# Substitutions in a minibinder against a DUF4325 domain

The starting design was a helical, 91-residue minibinder modelled against a DUF4325 domain-containing protein from Gammaproteobacteria.

Target sequence: MIKTITIVNDFSQSPYGRNEDDVTPEEYKNTGKAFRETLLAPALRDKSNDKVIVVLTGYNRYGRSFLDEAFGGLIRKDGFTYQELLKRLEYKHDTVKSIVNLISERLVKAAKDLGQLPDEDI

Starting binder: MNYKKEAKELLAFIQEVHDPSAEQGQSKEAIDFFEDLNKIVRKLLKKPSVSKKEVIKVIIEVATRMYKFAKEQKKNGNKNTVFDIILEVFQ

Structure prediction before any mutation:
Amino acid sequence: MIKTITIVNDFSQSPYGRNEDDVTPEEYKNTGKAFRETLLAPALRDKSNDKVIVVLTGYNRYGRSFLDEAFGGLIRKDGFTYQELLKRLEYKHDTVKSIVNLISERLVKAAKDLGQLPDEDI
Amino acid sequence: MNYKKEAKELLAFIQEVHDPSAEQGQSKEAIDFFEDLNKIVRKLLKKPSVSKKEVIKVIIEVATRMYKFAKEQKKNGNKNTVFDIILEVFQ
């Protein structure tokens, strides 16, 4: 089964921040930690989901902290491996490629930090 | 007197200035710049109350950072009416 998560429809119209430290308590629901813990990680833990697709289209002002916590946190905090995510996680934005590139960068960084990928080529 | 409303208005202004559709979309430099502006204002909003002096200090800091960034954007050929206005004000 393919699970699709569209952030602006399924999570928040104003995603922002890493966690509780970046926002007021009312805004925690918009953070990368909240997105990862309530939607993204549970969808990936559900083995009936062969693919989880995150659609970032509809919002253009994602910050590095949100994306790093939401996606890099899968590896650092939820125990997913980079190789599993390559097979089961997709993410896209129809108009702003830098958002997609930043997500890829954060996943690679988290994988390197946890020894799942070598640091820079020799 | 609590100036949280004014801080929220500043945050909304920052988001309006952040125009990822301009030119080649949004660079990583612009992503980081606007996130830093958001952090400055949101740090103020986390306080139980915000004095007039505190909000004015943050407004000045945000304006200063926007001016510096607008100069860099103009050198790189990025066109944005708000940046042009900012540069004109500071001359």
């Amino acid at each position: 089964m393919i699970k699709t998560i569209t952030i602006v429809n399924d999570f928040s119209q104003s995603p922002y921040g890493r966690n509780e430290d970046d926002v007021t308590p009312e805004e925690y629901k918009n953070t990368g930690k909240a997105f990862r813990e309530t939607l993204l990680a549970p969808a990936l833990r559900d083995k009936s989901n062969d693919k989880v697709i995150v659609v970032l289209t509809g919002y253009n002002r994602y910050g590095r902290s949100f994306l790093d916590e939401a996606f890099g946190g899968l590896i650092r905090k939820d125990g997913f491996t980079y190789q599993e995510l390559l097979k089961r996680l997709e993410y896209k934005h129809d108009t702003v490629k830098s958002i997609v590139n930043l997500i890829s960068e954060r996943l690679v960084k988290a994988a390197k930090d946890l020894g799942q990928l070598p640091d820079e080529d020799i | 007197m609590n100036y949280k409303k004014e801080a929220k208005e500043l945050l909304a202004f920052i988001q309006e200035v952040h125009d990822p559709s301009a030119e080649q979309g949004q660079s990583k430099e612009a992503i980081d710049f606007f996130e830093d502006l958001n952090k400055i204002v949101r740090k103020l909003l986390k306080k139980p109350s915000v004095s007039k002096k505190e909000v004015i200090k943050v407004i000045i800091e945000v304006a200063t950072r926007m001016y510096k960034f607008a100069k860099e954007q103009k050198k790189n050929g990025n066109k944005n009416t708000v940046f042009d206005i900012i540069l004109e004000v500071f001359q």

Binder helix 1 lay against target N60 and R61, and the following loop reached target S98. Helix 2 supplied most contacts, running from target L102 and E105, past G63, R64 and S65, to Y16, V23 and E27.

All structures and binding effects were computed, and none has been tested experimentally. Each design was compared with the parent sequence, the best up to that point. Substitutions always refer to the binder.

## Design 1: I31L, R42P

Binder I31 had packed against target G63 and L102, while R42 lay on target Y16 and formed a salt bridge with E27. With both replaced, the predicted hold on the target was much looser, and no reliable complex emerged. Proline probably disrupted helix 2 besides removing the charge, although leucine may have contributed.

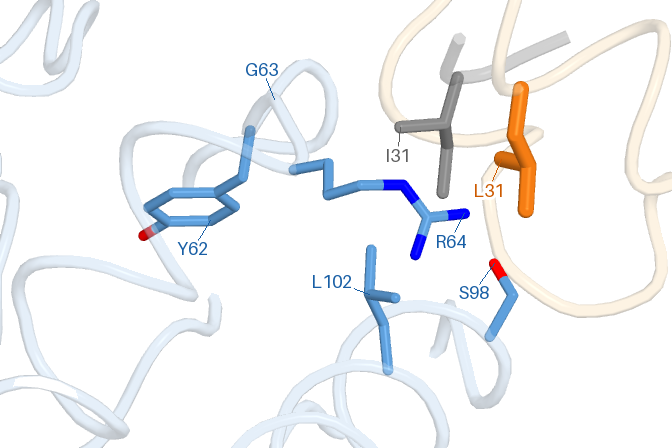
I31L overlaid on the parent pose near target G63 and L102, with the old side chain gray, the new one orange and target residues blue. Only one of the repeated predictions is pictured each time, with dashes for its possible hydrogen bonds; the text follows the consensus of the predictions, so the two can differ.

## Design 2: Q26P, I60K

Binder Q26 had made a backbone hydrogen bond to target S98; I60, in helix 3, had no stable target contact. The variant was predicted to be an impaired binder. P26 kept the bond and added contact with target V96, leaving the decline unexplained. Loop strain or poorer packing within the binder was possible.

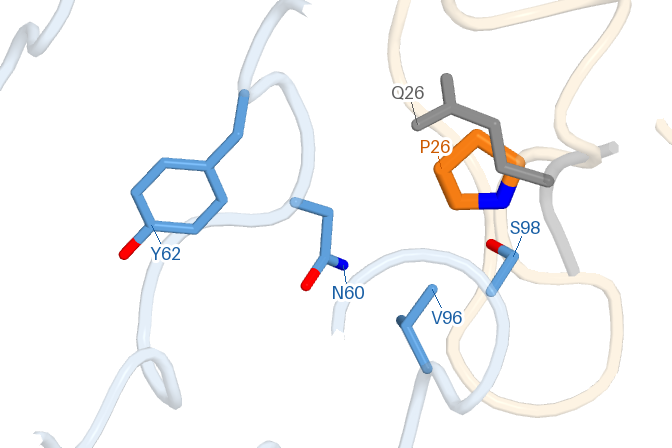
Q26P beside target V96 and S98.

## Design 3: H18A, R42Y, K46Y

Binder H18 had contacted target R61, and R42 target Y16 and E27. K46 had rested on target V23 and hydrogen-bonded to the D21 backbone. Adding these substitutions was expected to weaken binding greatly, and the binder's placement became uncertain. Losing two positive charges beside an acidic target patch was a plausible cause.

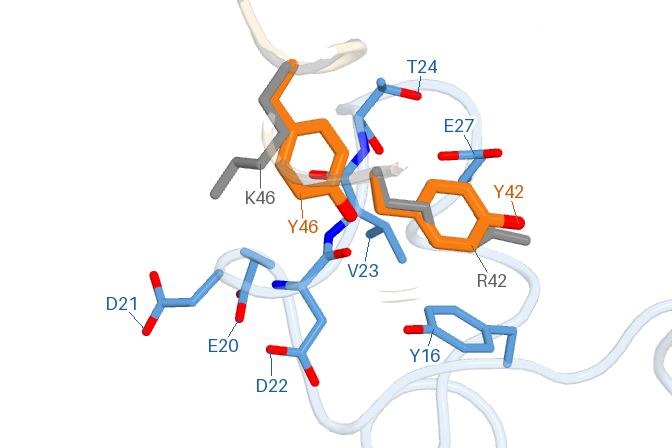
R42Y and K46Y overlaid on the parent pose near target Y16, D21, V23 and E27.

## Design 4: P20V, E35L

Binder P20 had packed against target N60 and R61. E35 had hydrogen-bonded to the backbone of target R64 and S65 and to the S65 side chain. The modelled hold became far looser, with no dependable pose. Leucine cannot accept those hydrogen bonds, making E35L the likelier cause.

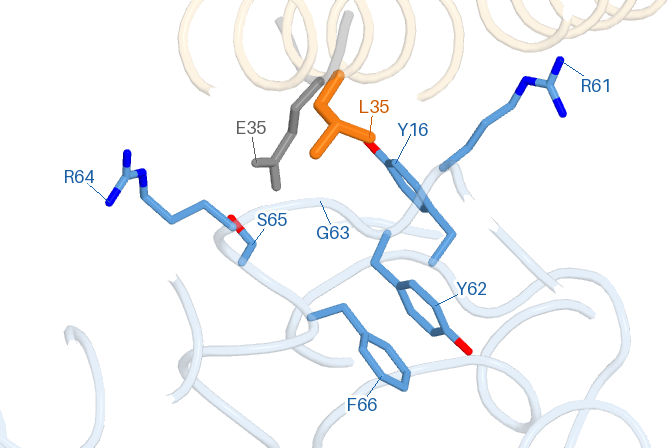
E35L overlaid on the parent pose near target G63, R64 and S65.

## Design 5: D32S, E35I, K46V

Binder D32 had paired with target R64, E35 with R64 and S65, and K46 with D21 and V23. The prediction was a severely impaired binder, lacking a credible bound structure. Removing three charged groups from helix 2 probably cost too many polar interactions, though their shares could not be separated.

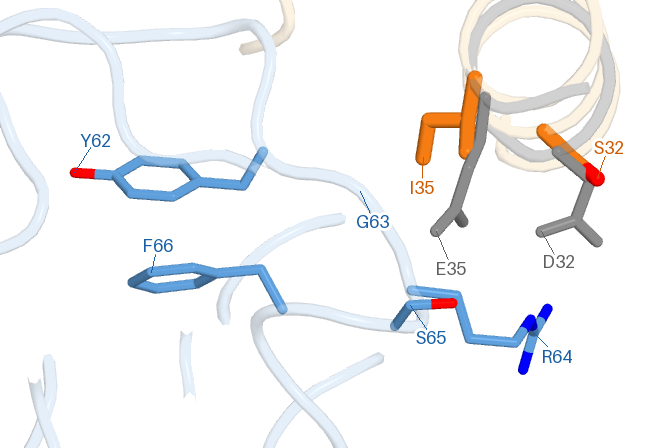
D32S and E35I overlaid on the parent pose near target R64 and S65.

## Design 6: D19R, E35F, R42A

Binder D19 had only grazed target R61, whereas E35 engaged target S65 and R42 engaged Y16 and E27. These substitutions were expected to make binding much weaker, and no convincing complex formed. Neither phenylalanine nor alanine could reproduce the polar contacts, and R19 may have repelled target R61.

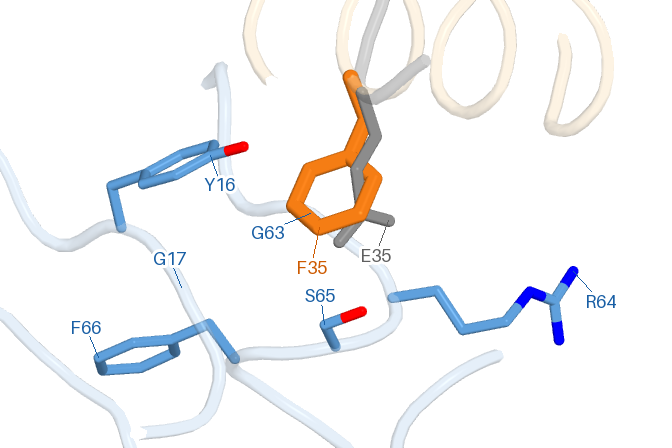
E35F overlaid on the parent pose near target Y16, G63 and S65.

## Design 7: K28V

Binder K28, early in helix 2, had formed a salt bridge with target E105. With valine, the predicted hold was tighter, and K28V was carried forward. V28 only brushed target R64 and S98, while binder Q26 gained contact with target V96. The salt bridge was apparently dispensable; a compact, uncharged residue may have let this end settle better beside target R64.

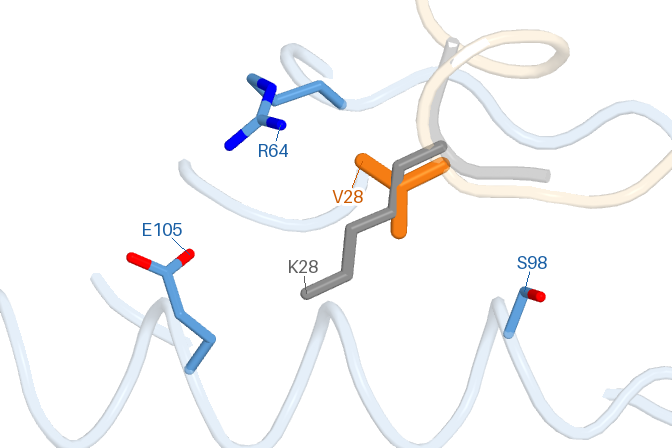
K28V among target R64, S98 and E105.

## Design 8: Q26G, I31G

Binder Q26 had contacted target V96 and S98, and I31 had packed against target G63, S98 and L102. The double-glycine variant was predicted to be badly impaired and could not be placed reliably. Glycine probably emptied the hydrophobic contact at position 31 and made the loop and helix more flexible.

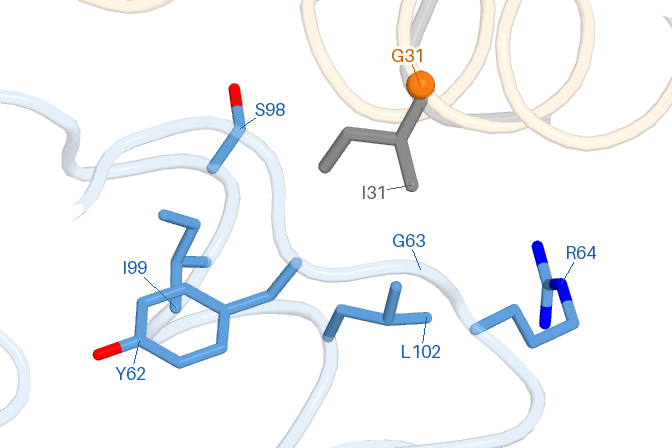
I31G overlaid on the parent pose near target G63, S98, I99 and L102.

## Design 9: V28L

Binder V28 had lightly touched target R64 and S98. Introducing leucine was expected to weaken binding, so valine stayed. L28 did pack against target L102, so added contact was no guarantee of improvement. The longer side chain may have fitted the space less well.

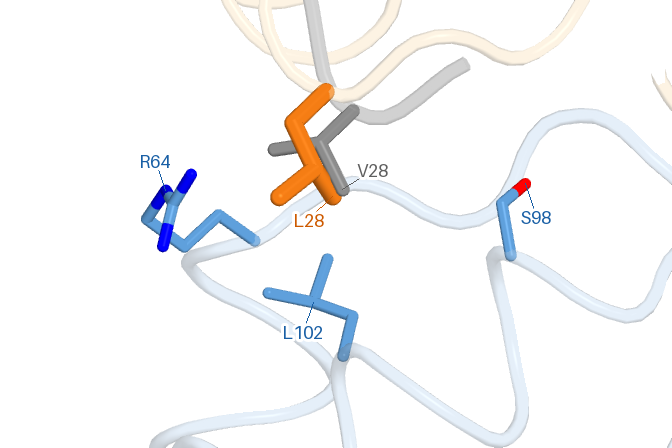
V28L beside target R64, S98 and L102.

## Design 10: Q26N, R42Q

Binder Q26 had contacted target V96 and S98, and R42 target Y16 and E27. The computed hold was looser after the two substitutions. N26 preserved both loop contacts, and Q42 still lay on target Y16. The missing salt bridge to target E27 was therefore the likeliest explanation.

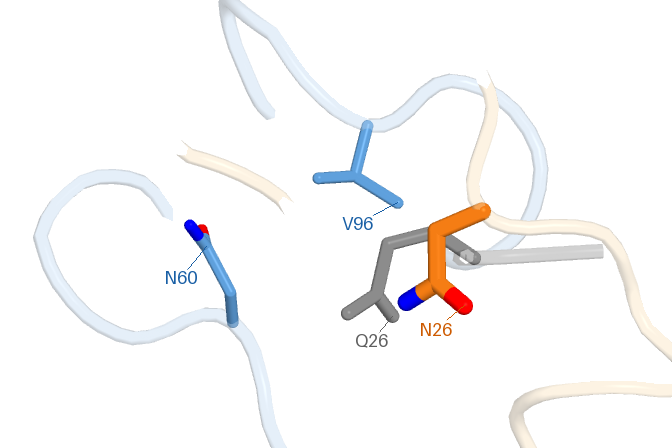
Q26N beside target N60 and V96.

## Design 11: R42V

Here only binder R42, the partner of target Y16 and E27, was replaced. The predicted result was an impaired binder. V42 exchanged both contacts for packing on target V23. Binder K46 gained a hydrogen bond to the target E20 backbone, but binder E35 approached the like-charged target D22. This isolated substitution suggested that arginine's reach and charge suited the site.

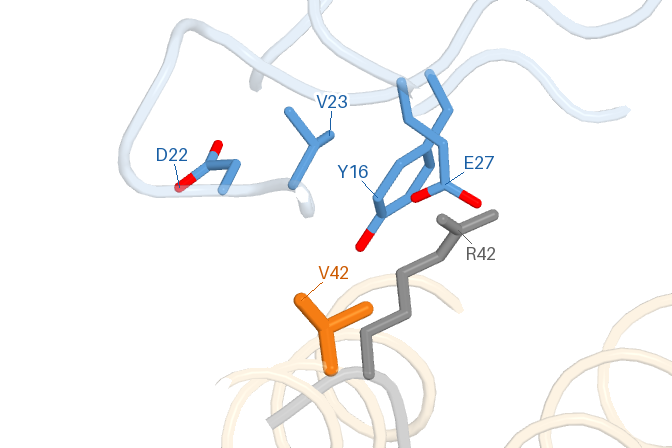
R42V among target Y16, D22, V23 and E27.

## Design 12: Q15E, H18L, N38M

Binder Q15 and H18 had made backbone hydrogen bonds to target R61, with H18 also packing against it; N38 had rested on target Y16. Together, the substitutions were expected to weaken binding. E15 added a hydrogen bond to target Y59, M38 stayed on Y16, and binder I31 reached target I99. However, L18 lost its packing on target R61 and binder Q26 left target V96, possibly outweighing those gains.

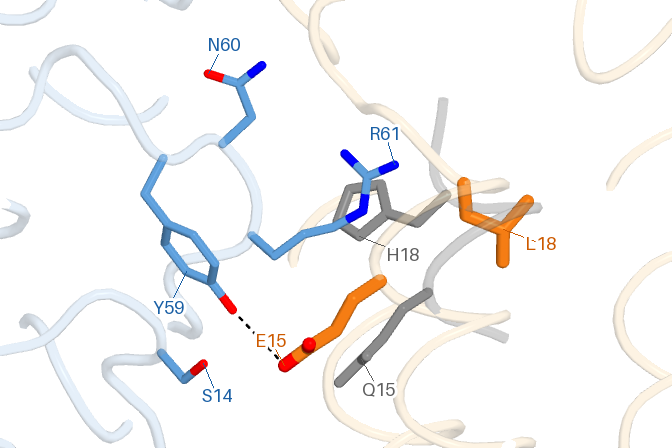
Q15E and H18L near target Y59, N60 and R61.

## Design 13: P20L, N38S

Binder P20 had packed against target N60 and R61, and N38 against Y16. The predicted hold became much tighter, and both substitutions entered the parent sequence.

Neither new residue contacted the target consistently. Instead, binder A22 met target N60 and I31 reached target I99, while Q15 lost its backbone bond to target R61 and Q26 its contact with V96. Removing proline may have relaxed helix 1, or serine may have eased the approach of helix 2; neither was tested alone.

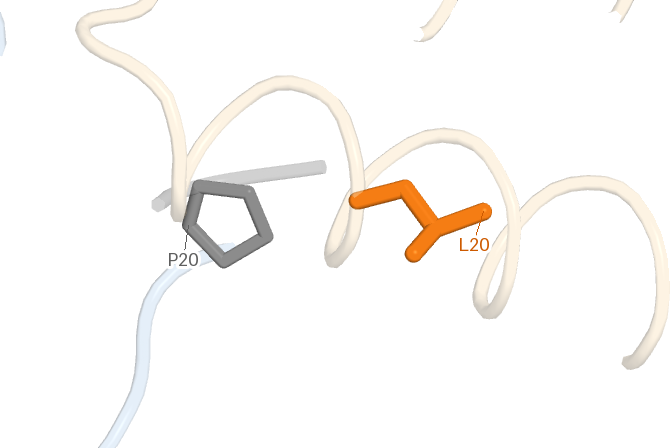
P20L, with the previous binder overlaid on the new pose and no target residue near enough to draw.

## Design 14: E35Y, K46E

Binder E35 had hydrogen-bonded to target R64 and S65, and K46 had contacted target D21 and V23. The variant was predicted to be strongly impaired. Y35 packed on target Y16 and G63 and bonded to S65, but the backbone hydrogen bonds disappeared. E46 only skimmed target T24, and binder I31 lost target G63 and L102. Tyrosine's bulk and charge reversal beside the acidic patch may both have displaced helix 2.

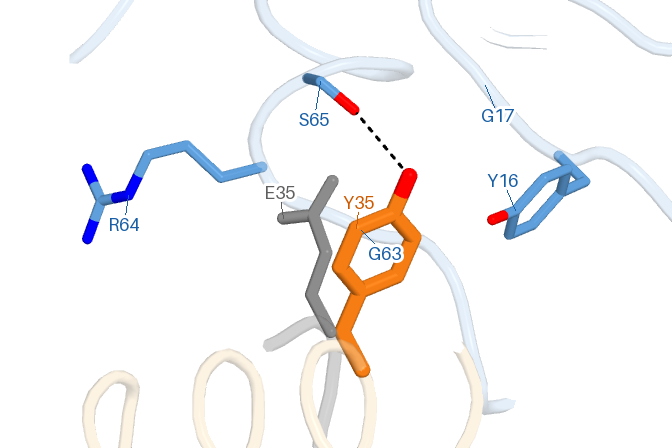
E35Y among target Y16, G63, R64 and S65.

## Design 15: V28T

In the current parent sequence, V28 packed against target L102. Substituting threonine was expected to weaken binding. T28 made only marginal contact with target S98 and L102. Because threonine resembles valine in shape, its hydroxyl was probably unsuited to this nonpolar contact.

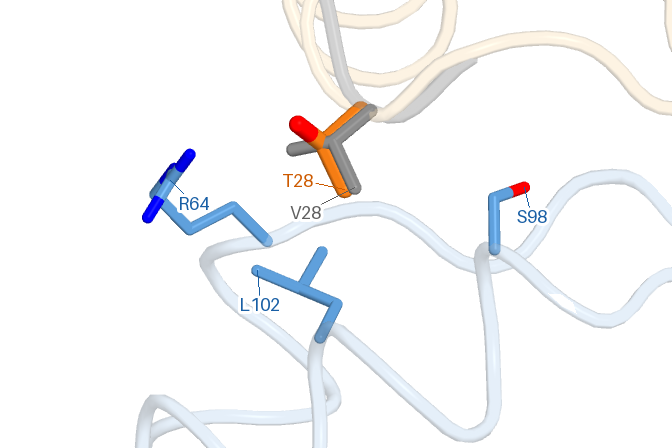
V28T beside target R64, S98 and L102.

## Design 16: Q15D, H18Q, K39N

Binder Q15 and H18 had packed against target R61, while K39 had grazed Y16 and S65. The modelled hold was neither clearly tighter nor looser, and the parent sequence was retained. D15 formed a salt bridge with target R61, Q18 kept the packing, and N39 hydrogen-bonded to target Y16. These new polar contacts may merely have repaid the cost of displacing water.

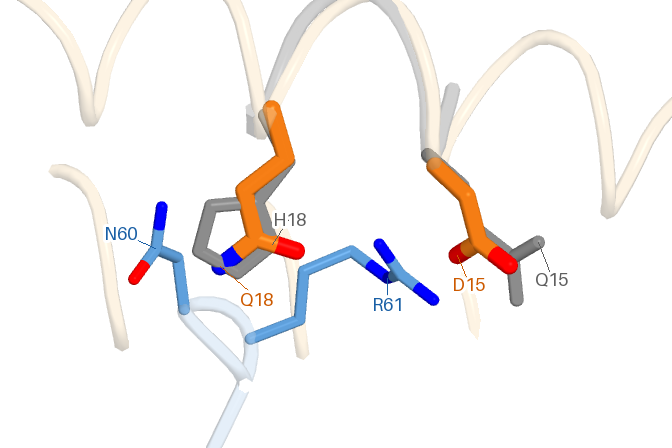
Q15D and H18Q beside target N60 and R61.

## Design 17: Q15D, S27G, D32S

Binder Q15 had lain on target R61, S27 had brushed S98, and D32 had formed a salt bridge with R64. The prediction was a severely impaired binder. D15 again paired with target R61, and binder E35 and K39 gained contacts with target R64 and S65, respectively. S32, however, offered target R64 only a hydrogen bond. Since Q15D appeared tolerated in design 16, the lost charge or a more flexible glycine loop was more likely responsible.

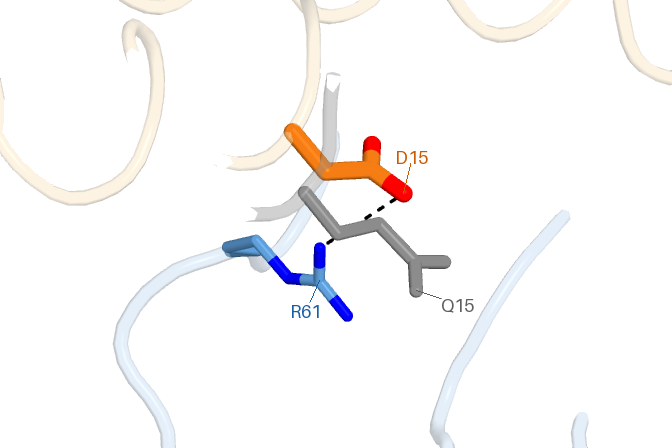
Q15D beside target R61.

## Design 18: E9A, Q26F, F83Y

Binder Q26 had made a backbone hydrogen bond to target S98; E9 (helix 1) and F83 (helix 4) had no persistent target contacts. Adding these substitutions was expected to tighten binding, and all were kept. F26 preserved the bond and packed against target V96, while A9 and Y83 made no stable contact. The aromatic ring may have covered target V96 better than proline or asparagine had, but indirect benefits from the other substitutions remained possible.

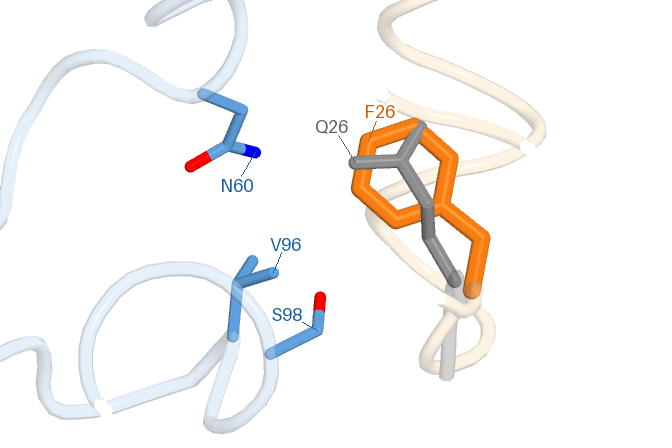
Q26F beside target N60, V96 and S98.

## Final design and target preferences

Design 18 was the best overall, carrying E9A, P20L, Q26F, K28V, N38S and F83Y. It had a confidently modelled interface and was predicted to bind far better than the starting design.

Final binder: MNYKKEAKALLAFIQEVHDLSAEQGFSVEAIDFFEDLSKIVRKLLKKPSVSKKEVIKVIIEVATRMYKFAKEQKKNGNKNTVYDIILEVFQ

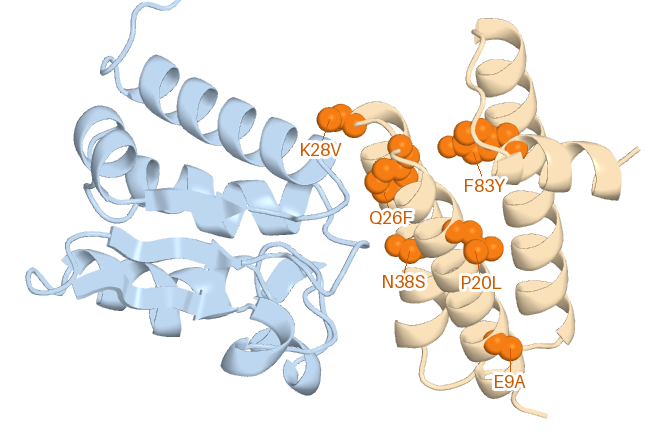
The final complex, with the target pale blue, the binder pale orange and side chains differing from the start as orange spheres.

The predictions favored charged residues along helix 2: E35 for hydrogen bonds at target R64 and S65, D32 opposite R64, R42 for Y16 and E27, and K46 beside V23 and the D22 backbone. Among these, only R42 was replaced alone, but every design lacking E35 fared far worse.

Near target V96, I99 and L102, the predictions favored nonpolar packing from binder F26, V28 and I31, with valine preferred at 28 over lysine, leucine and threonine. Binder Q15, H18 and D19 surrounded target R61, where a salt bridge from position 15 brought no evident gain. Binder L20 and S38 were favored as a pair, apparently indirectly.

The predictions argued against hydrophobic or aromatic replacements for the charged anchors, an acidic residue at 46, and proline or glycine within helix 2, although most of this evidence came from combined substitutions.